Side-chain preferences of a minibinder for a Micrococcales 2Fe-2S protein

The surface that this binder covers on its target, a 2Fe-2S iron-sulfur cluster-binding protein from Micrococcales, consists mostly of loops, with short stretches of strand and helix. It presents acidic side chains among threonines and nonpolar residues. The binder is a 94-residue miniprotein. All structures and outcomes described here come from prediction, and none was measured.

Target sequence: MPDTPFDVEFAASGTTVTVGADETILDAAERQGLPVISSCKTGTCGTCETPIVAGQADHRDSILTASEQETNETMMICVSRAAVGCPKLVLDR

Starting binder sequence: SNYIVIEVGDIELVFPGRTKSRKRFIRMIVRRLMHHLGNFEEIKREVLEMEDIDELVEEVADLIEESLKEEGITREEIRRVLRELFEEYKKDNQ

Predicted starting complex, target first:
């Protein structure tokens, strides 16, 4: 049940970071200099959607449909993490 | 790095440029445009309340079509993506 750290490789930048148990992938991405996500008129839902190159996500969002989560092609890096047993994700950023 | 930039009025929306599926790429862009140009939470609520979503599909397609024109995404592709997303949202909330 407790969240555990995992690694994320940002394939476009070539950077790998460890995402701590108490932070999000988005927090770690921002530390690496990725742009702060701008709010839209209705908020930030969907702006953190990121393609998955490798690995299995633990999908915790309410934005993707169940089918989209099952295909594991993108993830919401503002809330979702690596799945249990998957110590590393590779993301298209 | 490969990023795709879509201009919406005075601002630029930036997307990762490498997805393995054209349909998933279009779904990601459409979802972001609904957030930026519309009210995604209200649209999602309307999807769940309406019996027939076809009118909403056309209204949202009207909202976003111009922004997707230069990316070569057709209105028919937009309709198909929106209909699939809306039907899936309805199914997920049964």
């Amino acid at each position: 049940m407790p969240d555990t750290p995992f690694d994320v490789e940002f394939a476009a930048s070539g950077t790998t970071v460890t995402v701590g148990a108490d932070e999000t992938i988005l927090d770690a991405a921002e530390r690496q200099g990725l742009p702060v996500i701008s709010s839209c008129k209705t908020g930030t839902c969907g702006t953190c959607e990121t393609p998955i190159v490798a690995g299995q996500a633990d999908h915790r969002d309410s934005i993707l449909t169940a089918s989209e989560q099952e295909t594991n092609e993108t993830m919401m890096i503002c809330v979702s993490r690596a799945a249990v047993g998957c110590p590393k994700l590779v993301l298209d950023r | 790095s490969n990023y795709i930039v879509i201009e919406v009025g005075d601002i630029e929306l930036v997307f990762p440029g490498r997805t393995k599926s054209r349909k998933r790429f279009i779904r990601m862009i459409v979802r972001r445009l609904m957030h930026h140009l519309g009210n995604f939470e209200e649209i999602k609520r309307e999807v769940l309340e309406m019996e027939d979503i076809d009118e909403l599909v056309e209204e949202v397609a009207d909202l976003i079509e111009e922004s997707l024109k230069e990316e070569g995404i057709t209105r028919e592709e937009i309709r198909r993506v929106l209909r699939e997303l809306f039907e899936e949202y309805k199914k997920d909330n049964q």

Initially, the binder's first helix lies across target Cys45, Thr47, Glu49, Ile63 and Glu68. The loop before it reaches target Pro51, and the fourth helix meets target Thr65 and Ala66. Each variant makes two mutations in the baseline, the best binder so far, so its outcome belongs to the pair.

Variant 1. Phe40Met changes a second-helix residue without stable target contact, while Glu88His replaces a fourth-helix residue hydrogen-bonded to target Thr65. On evaluation, the pair greatly hurts predicted binding. No reliable pose emerges, and disruption of the threonine bond is one possible cause.

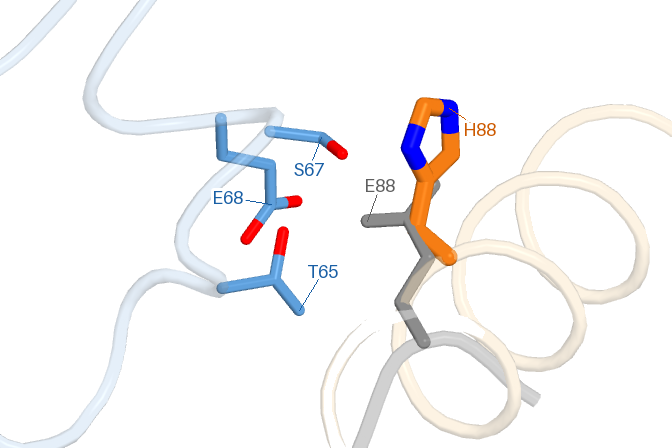
Glu88His near target Thr65, Ser67 and Glu68, with the old side chain gray, the new one orange and target residues blue. Dashes in these pictures mark polar contacts in a single prediction; the text goes by what most predictions agree on, which may be fewer bonds.

Variant 2. In the first helix, Arg27Glu replaces a salt-bridge partner of target Glu68, and His36Asp alters a residue with no lasting contact. The modelled interface is likely far worse than the baseline's. The binder cannot be placed with confidence, plausibly because an attraction to Glu68 becomes a repulsion.

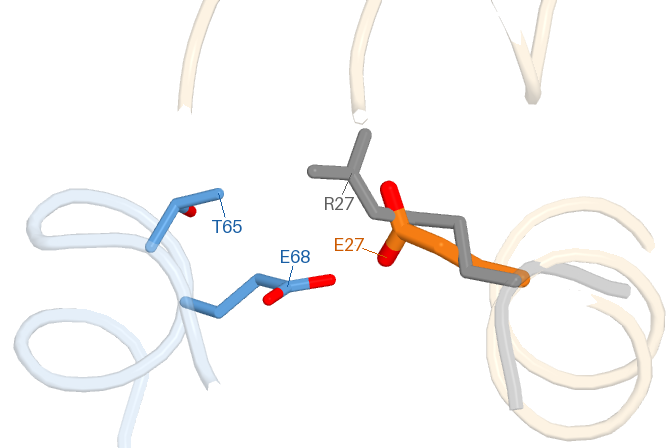
Arg27Glu overlaid on the earlier pose, near target Thr65 and Glu68.

Variant 3. Thr19Met lengthens a loop residue resting on target Pro51, and Thr74Ser shortens a binder loop residue lacking steady contact. Judged against the baseline, the pair confers improved predicted binding, and both mutations are carried forward. Met19 touches target Pro51 and Thr74, suggesting that its longer, nonpolar side chain covers this patch better. Binder Phe40 also gains contact with target Ile63, while binder Arg24 stops packing against target Thr74.

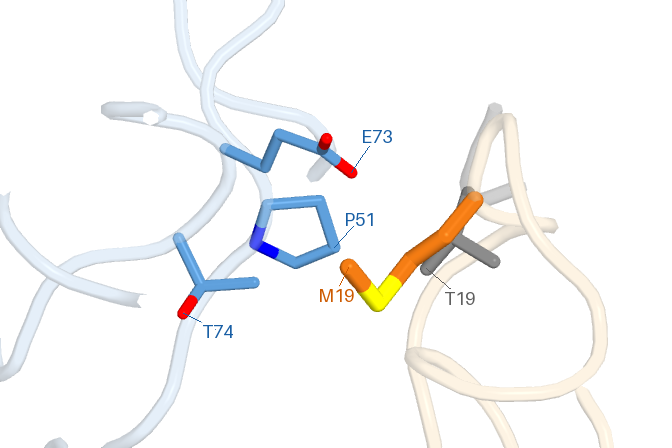
Thr19Met beside target Pro51, Glu73 and Thr74.

Variant 4. Arg31Lys alters the first-helix residue that forms salt bridges with target Glu49 and Glu68. Asp92Asn neutralizes a fourth-helix residue that touches target Thr65 and bonds to the backbone of target Ala66. With both in place, the target is predicted to be engaged far worse than by the baseline. The pose becomes uncertain. Lysine keeps the charge, but its single amino group may not span two carboxylates as arginine's broad guanidinium can.

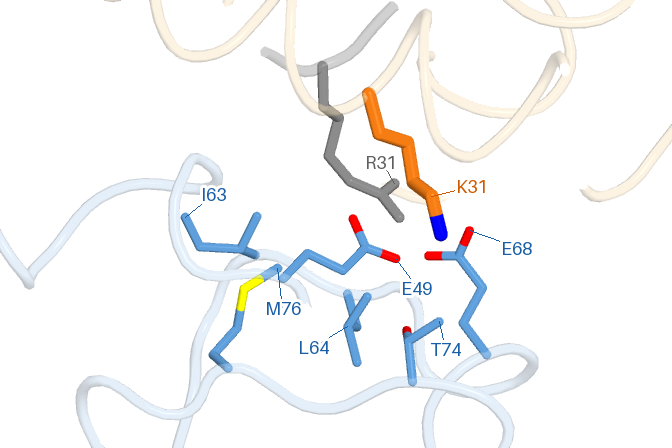
Arg31Lys overlaid on the earlier pose, near target Glu49, Ile63 and Glu68.

Variant 5. Arg27His replaces an arginine paired with target Glu68, and Arg32Glu replaces one that bonds to the backbone of target Thr47 and lies near target Arg93. The predicted interface is likely much poorer than the baseline's. No dependable pose results. Although glutamate could relieve repulsion from Arg93, the first helix loses considerable positive charge, which probably suits this acidic surface badly.

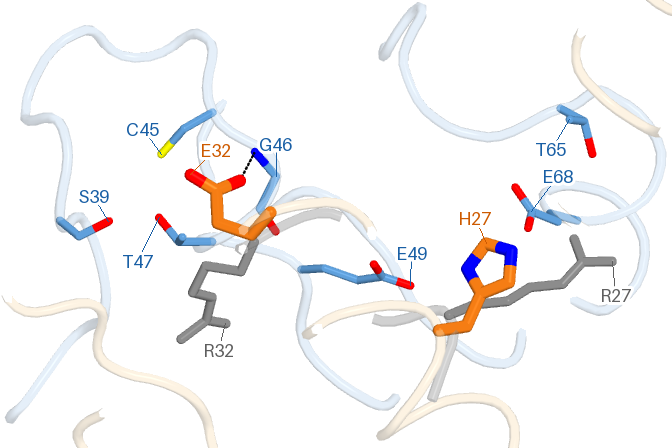
Arg32Glu and Arg27His with target Thr47, Glu49 and Glu68.

Variant 6. Met28Ile branches a first-helix side chain lying against target Glu49, and Arg31Lys again alters the bridge to target Glu49 and Glu68. Relative to the baseline, the pair confers sharply diminished predicted binding. The binder finds no convincing placement. The parallel with variant 4 casts suspicion on the shared lysine without clearing the isoleucine.

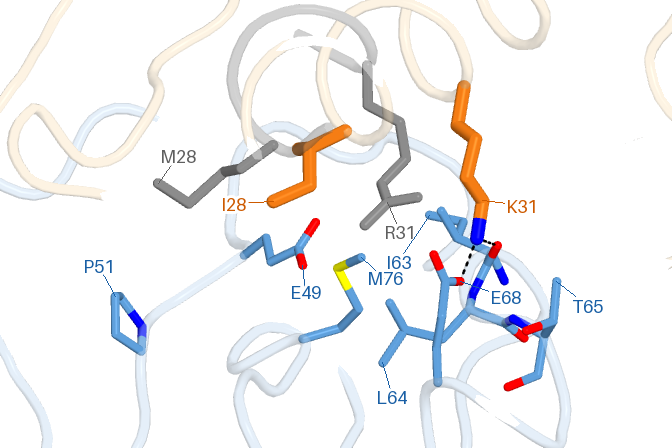
Arg31Lys and Met28Ile with target Glu49, Pro51 and Glu68.

Variant 7. Arg24Lys changes a first-helix residue with salt bridges to target Glu68 and Glu73 and hydrogen bonds to target Thr71 and Thr74. Arg31Asn shortens and neutralizes the partner of target Glu49 and Glu68. With these changes, modelled engagement falls far below the baseline's. No trustworthy pose remains, and the loss of either arginine's polar network could be responsible.

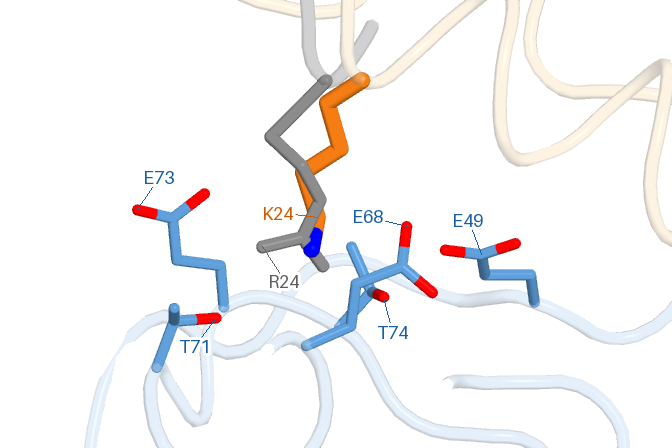
Arg24Lys among target Glu68, Thr71, Glu73 and Thr74.

Variant 8. Met19Pro replaces the loop residue on target Pro51 and Thr74, while Arg24Gly removes the side chain bonded to target Glu68, Thr71, Glu73 and Thr74. When evaluated, the pair helps predicted binding and becomes the baseline. Pro19 keeps both contacts, and Gly24 only grazes Glu73, which now hydrogen-bonds to binder Ser21. Binder Pro16 leaves Pro51. Proline may stiffen the loop while glycine gives it room to settle, making a well-connected arginine dispensable.

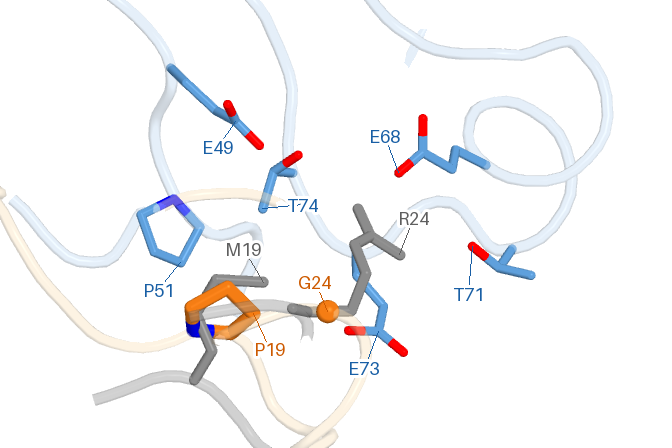
Arg24Gly and Met19Pro with target Pro51, Glu68, Glu73 and Thr74.

Variant 9. Arg31Tyr replaces the arginine that bridges target Glu49 and Glu68 and touches target Ile63. Tyr89Leu changes a fourth-helix residue that brushes target Thr65. The computed interface is likely far inferior to the baseline's. Its geometry is uncertain, as with the earlier replacements of Arg31, consistent with a neutral ring being unable to supply the two salt bridges.

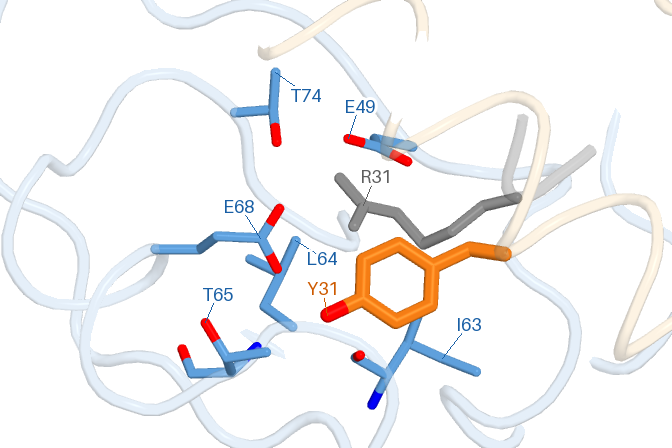
Arg31Tyr overlaid on the earlier pose, near target Glu49, Ile63 and Glu68.

Variant 10. Met28Phe enlarges the residue against target Glu49, and Asp92Ser shortens the one bonded to the backbone of target Ala66. Compared with the baseline, they confer much weaker predicted binding. Phe28 reaches both Glu49 and target Pro51, and binder Glu88 gains a bond to target Ser67, but binder Pro19 loses Pro51 and Ser92 holds no stable contact. The lost backbone bond, or crowding of the loop by the ring, may outweigh the gains.

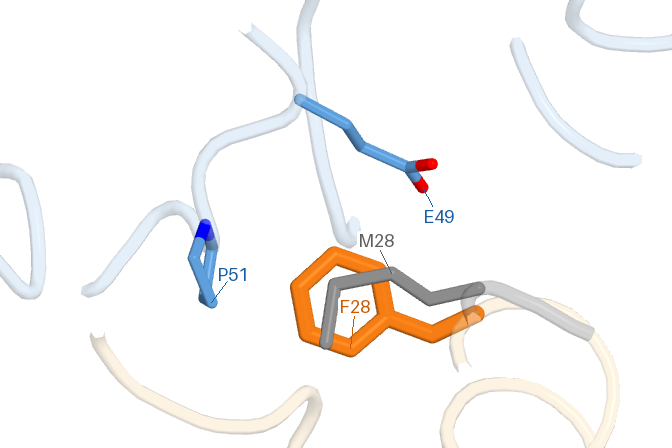
Met28Phe beside target Glu49 and Pro51.

Variant 11. Gly24Asp adds a carboxylate where glycine skims target Glu73, and Leu85Ile reshapes a fourth-helix residue in faint contact with target Thr65 and Glu68. With this pair, the target is expected to be engaged far less well than by the baseline. No pose is well supported, perhaps because Asp24 and target Glu73 repel each other.

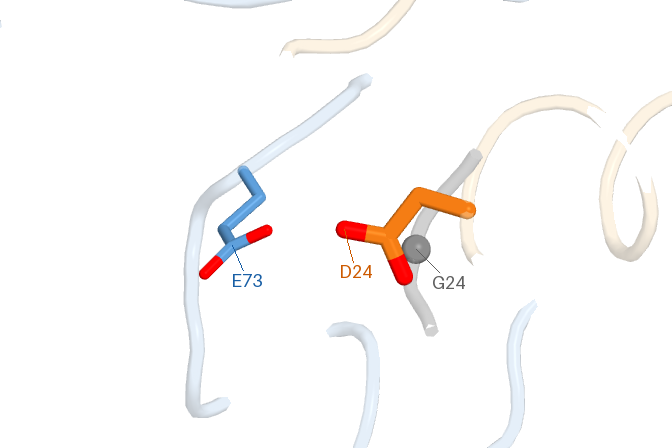
Gly24Asp beside target Glu73.

Variant 12. Tyr3Met replaces a loop residue bonded to the backbone of target Pro35, and Ser21Arg replaces one with both backbone and side-chain bonds to target Glu73. Evaluation indicates that they hurt predicted binding. Met3 rests on target Ile37, and Arg21 lies against Glu73, keeping only the backbone bond and forming no salt bridge. Losing two hydroxyl-mediated bonds may cost more than binder Arg32 recovers by bonding to the backbone of target Thr47.

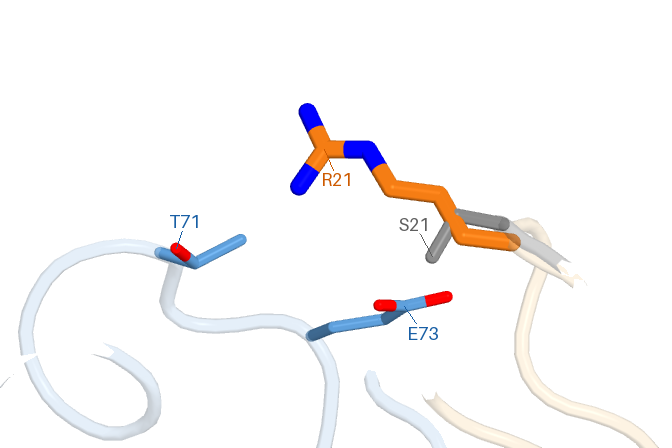
Ser21Arg near target Thr71 and Glu73.

Variant 13. Pro19Met restores methionine against target Pro51 and Thr74, while His35Asn changes the first-helix residue on target Cys45. The modelled interface is likely worse than the baseline's. Met19 retains both contacts, but Asn35 only skims Cys45 and target Thr47. Looser packing there, or a more flexible loop, could explain the decline.

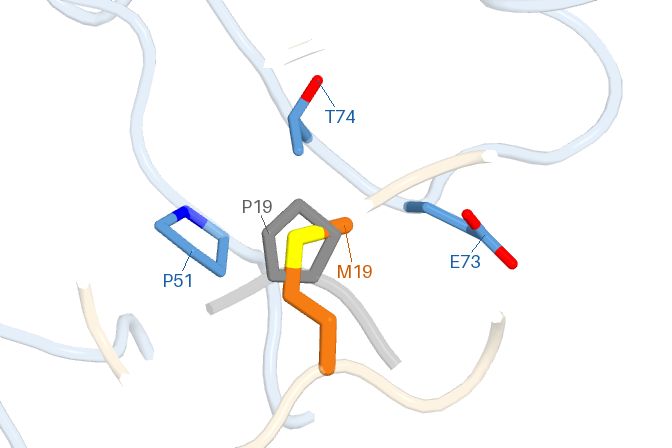
Pro19Met with target Pro51, Glu73 and Thr74.

Variant 14. Lys20Leu in the loop and Lys44Glu in the second helix replace residues bonded to the target backbone at Val53 and Ser62, respectively. Judged against the baseline, they confer greatly diminished predicted binding. Leu20 lies against target Pro51, Glu73 and Thr74, while Glu44 has no persistent partner and binder Pro19 loses target Thr74. The new packing apparently cannot replace two backbone bonds and the lysines' positive charge.

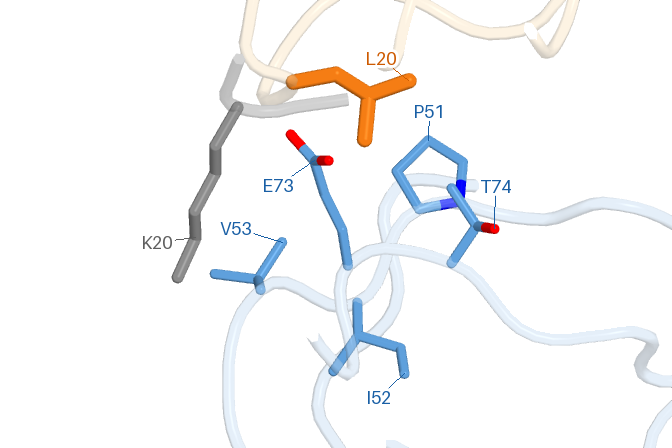
Lys20Leu among target Pro51, Val53, Glu73 and Thr74.

Variant 15. Arg32Ile shortens the residue on target Thr47, and Phe40Trp enlarges the one on target Ile63. With both present, predicted engagement is far poorer than the baseline's. The binder shifts, leaving Ile32 in marginal contact with target Gly46 and Trp40 without a stable partner. Isoleucine may lack the necessary reach or charge, or the indole may be too bulky.

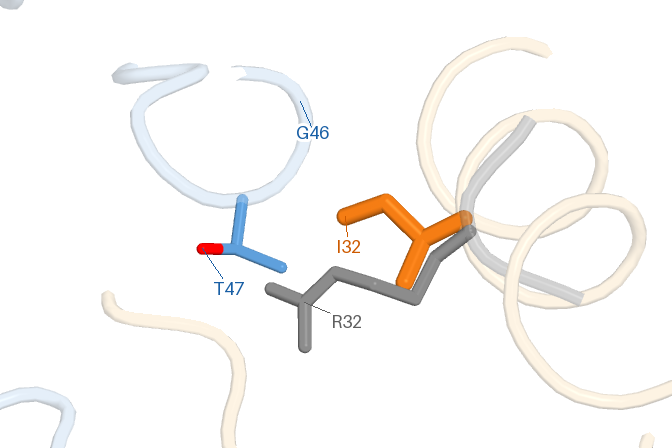
Arg32Ile beside target Gly46 and Thr47.

Variant 16. Phe40Val shrinks the residue on target Ile63, and Glu88Ala removes the carboxylate bonded to target Thr65. With this pair in place, the target is predicted to be held much less well than by the baseline. Val40 touches target Cys45 and Ile63, while Ala88 still meets Thr65 but cannot make the same bond. Since packing survives, that bond is the likelier loss, in agreement with variant 1.

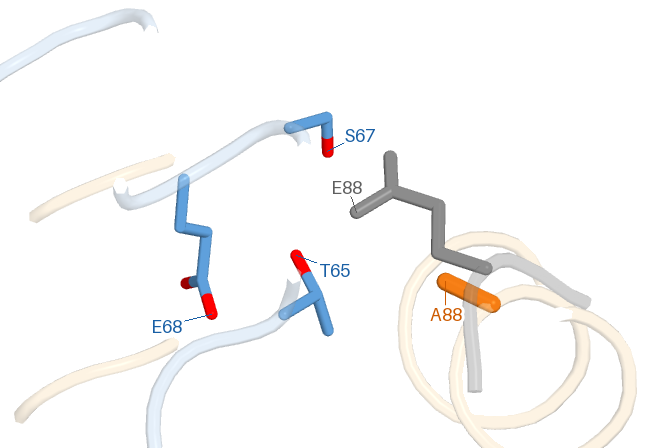
Glu88Ala near target Thr65, Ser67 and Glu68.

Variant 17. His35Ile and Phe40Leu put aliphatic side chains in place of the rings on target Cys45 and Ile63, respectively. On evaluation, they help predicted binding, and both enter the baseline. Ile35 spans Cys45 and Ile63, while Leu40 only brushes the latter. Binder Arg31 gains target Leu64, and binder Glu88 gains target Ser67 but approaches the like-charged target Glu68. Binder Pro19 and Asp92 lose their packing against target Pro51 and Ala66, respectively. Isoleucine plausibly fits the nonpolar patch well enough to offset these costs.

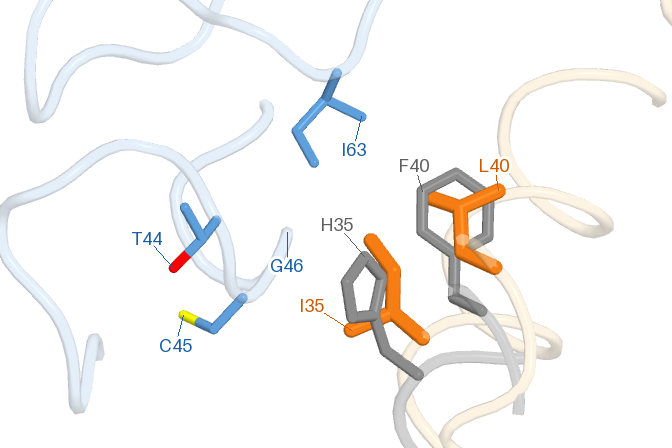
His35Ile and Phe40Leu with target Thr44, Cys45, Gly46 and Ile63.

Variant 18. Gly17Lys adds a side chain where the loop grazes target Pro51 and Asp92, and Lys44Arg alters the residue bonded to the backbone of target Ser62. The computed interface is likely far worse than the baseline's. Lys17 finds no steady partner, although Arg44 bonds to the backbones of both Ser62 and target Ile63. Some packing is gained elsewhere, but binder Lys20 loses its bond to target Val53, and binder Tyr89 and Asp92 leave target Thr65. Replacing the flexible glycine may distort the loop and disturb these contacts.

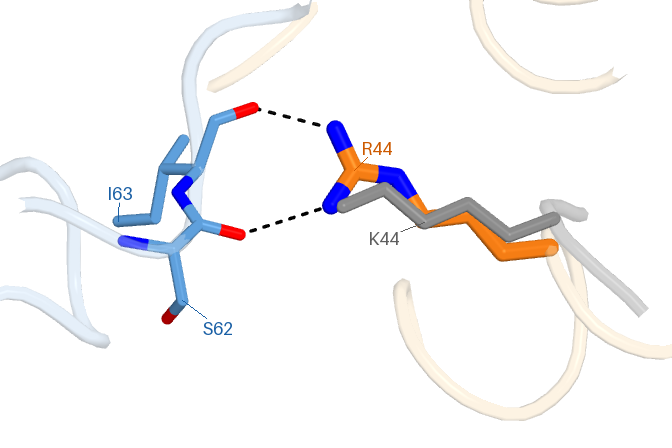
Lys44Arg beside target Ser62 and Ile63.

Variant 19. Gly38Phe in a loop and Glu58Asp in the third helix change residues without sustained target contact. Set against the baseline, they confer essentially no change in predicted binding and are not retained. Neither new side chain engages the target consistently, which probably explains the indifference.

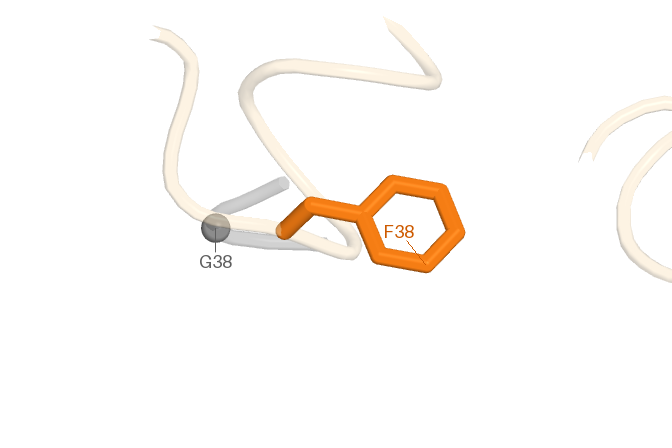
Gly38Phe, with no target residue close enough to be drawn.

The best design overall is variant 17, whose interface is confidently modelled and whose predicted binding is far better than that of the starting design. It differs from the start by Thr19Pro, Arg24Gly, His35Ile, Phe40Leu and Thr74Ser.

Final binder sequence: SNYIVIEVGDIELVFPGRPKSRKGFIRMIVRRLMIHLGNLEEIKREVLEMEDIDELVEEVADLIEESLKEEGISREEIRRVLRELFEEYKKDNQ

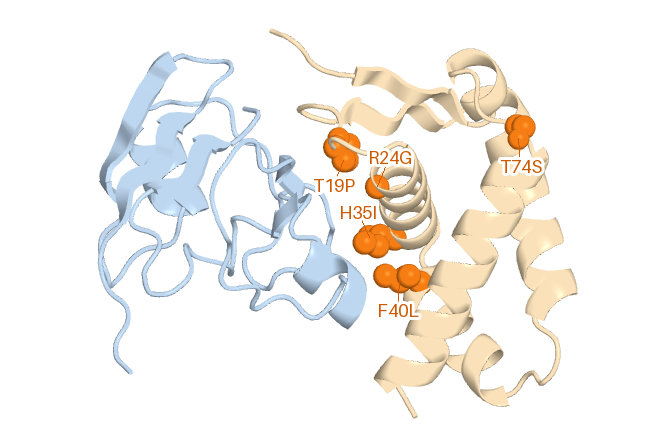
The final complex, with the target pale blue, the binder pale orange and the side chains that differ from the start as orange spheres.

The predictions favor a binder that presents arginines from its first helix. The evidence is strongest for Arg31, which bridges target Glu49 and Glu68: every variant replacing it, even with lysine, lacks a reliable pose. Around it, binder Arg27 pairs with target Glu68, flexible Met28 lies against target Glu49, and Arg32 reaches target Gly46 and Thr47. Aliphatic Ile35, accompanied by Leu40, is favored over target Cys45 and Ile63, and Pro19 with Gly24 is favored near target Glu73 and Thr74.

At the periphery, the predictions favor keeping the hydrogen bonds from binder Lys20, Lys44 and Asp92 to the target backbone, and from binder Ser21 and Glu88 to target Glu73 and Thr65. They disfavor acidic residues at binder positions 24, 27, 32 and 44, added bulk at 17, 28 and 40, and the exchange of hydrogen bonds for packing alone. Because the mutations come in pairs, each preference at a single position remains an inference.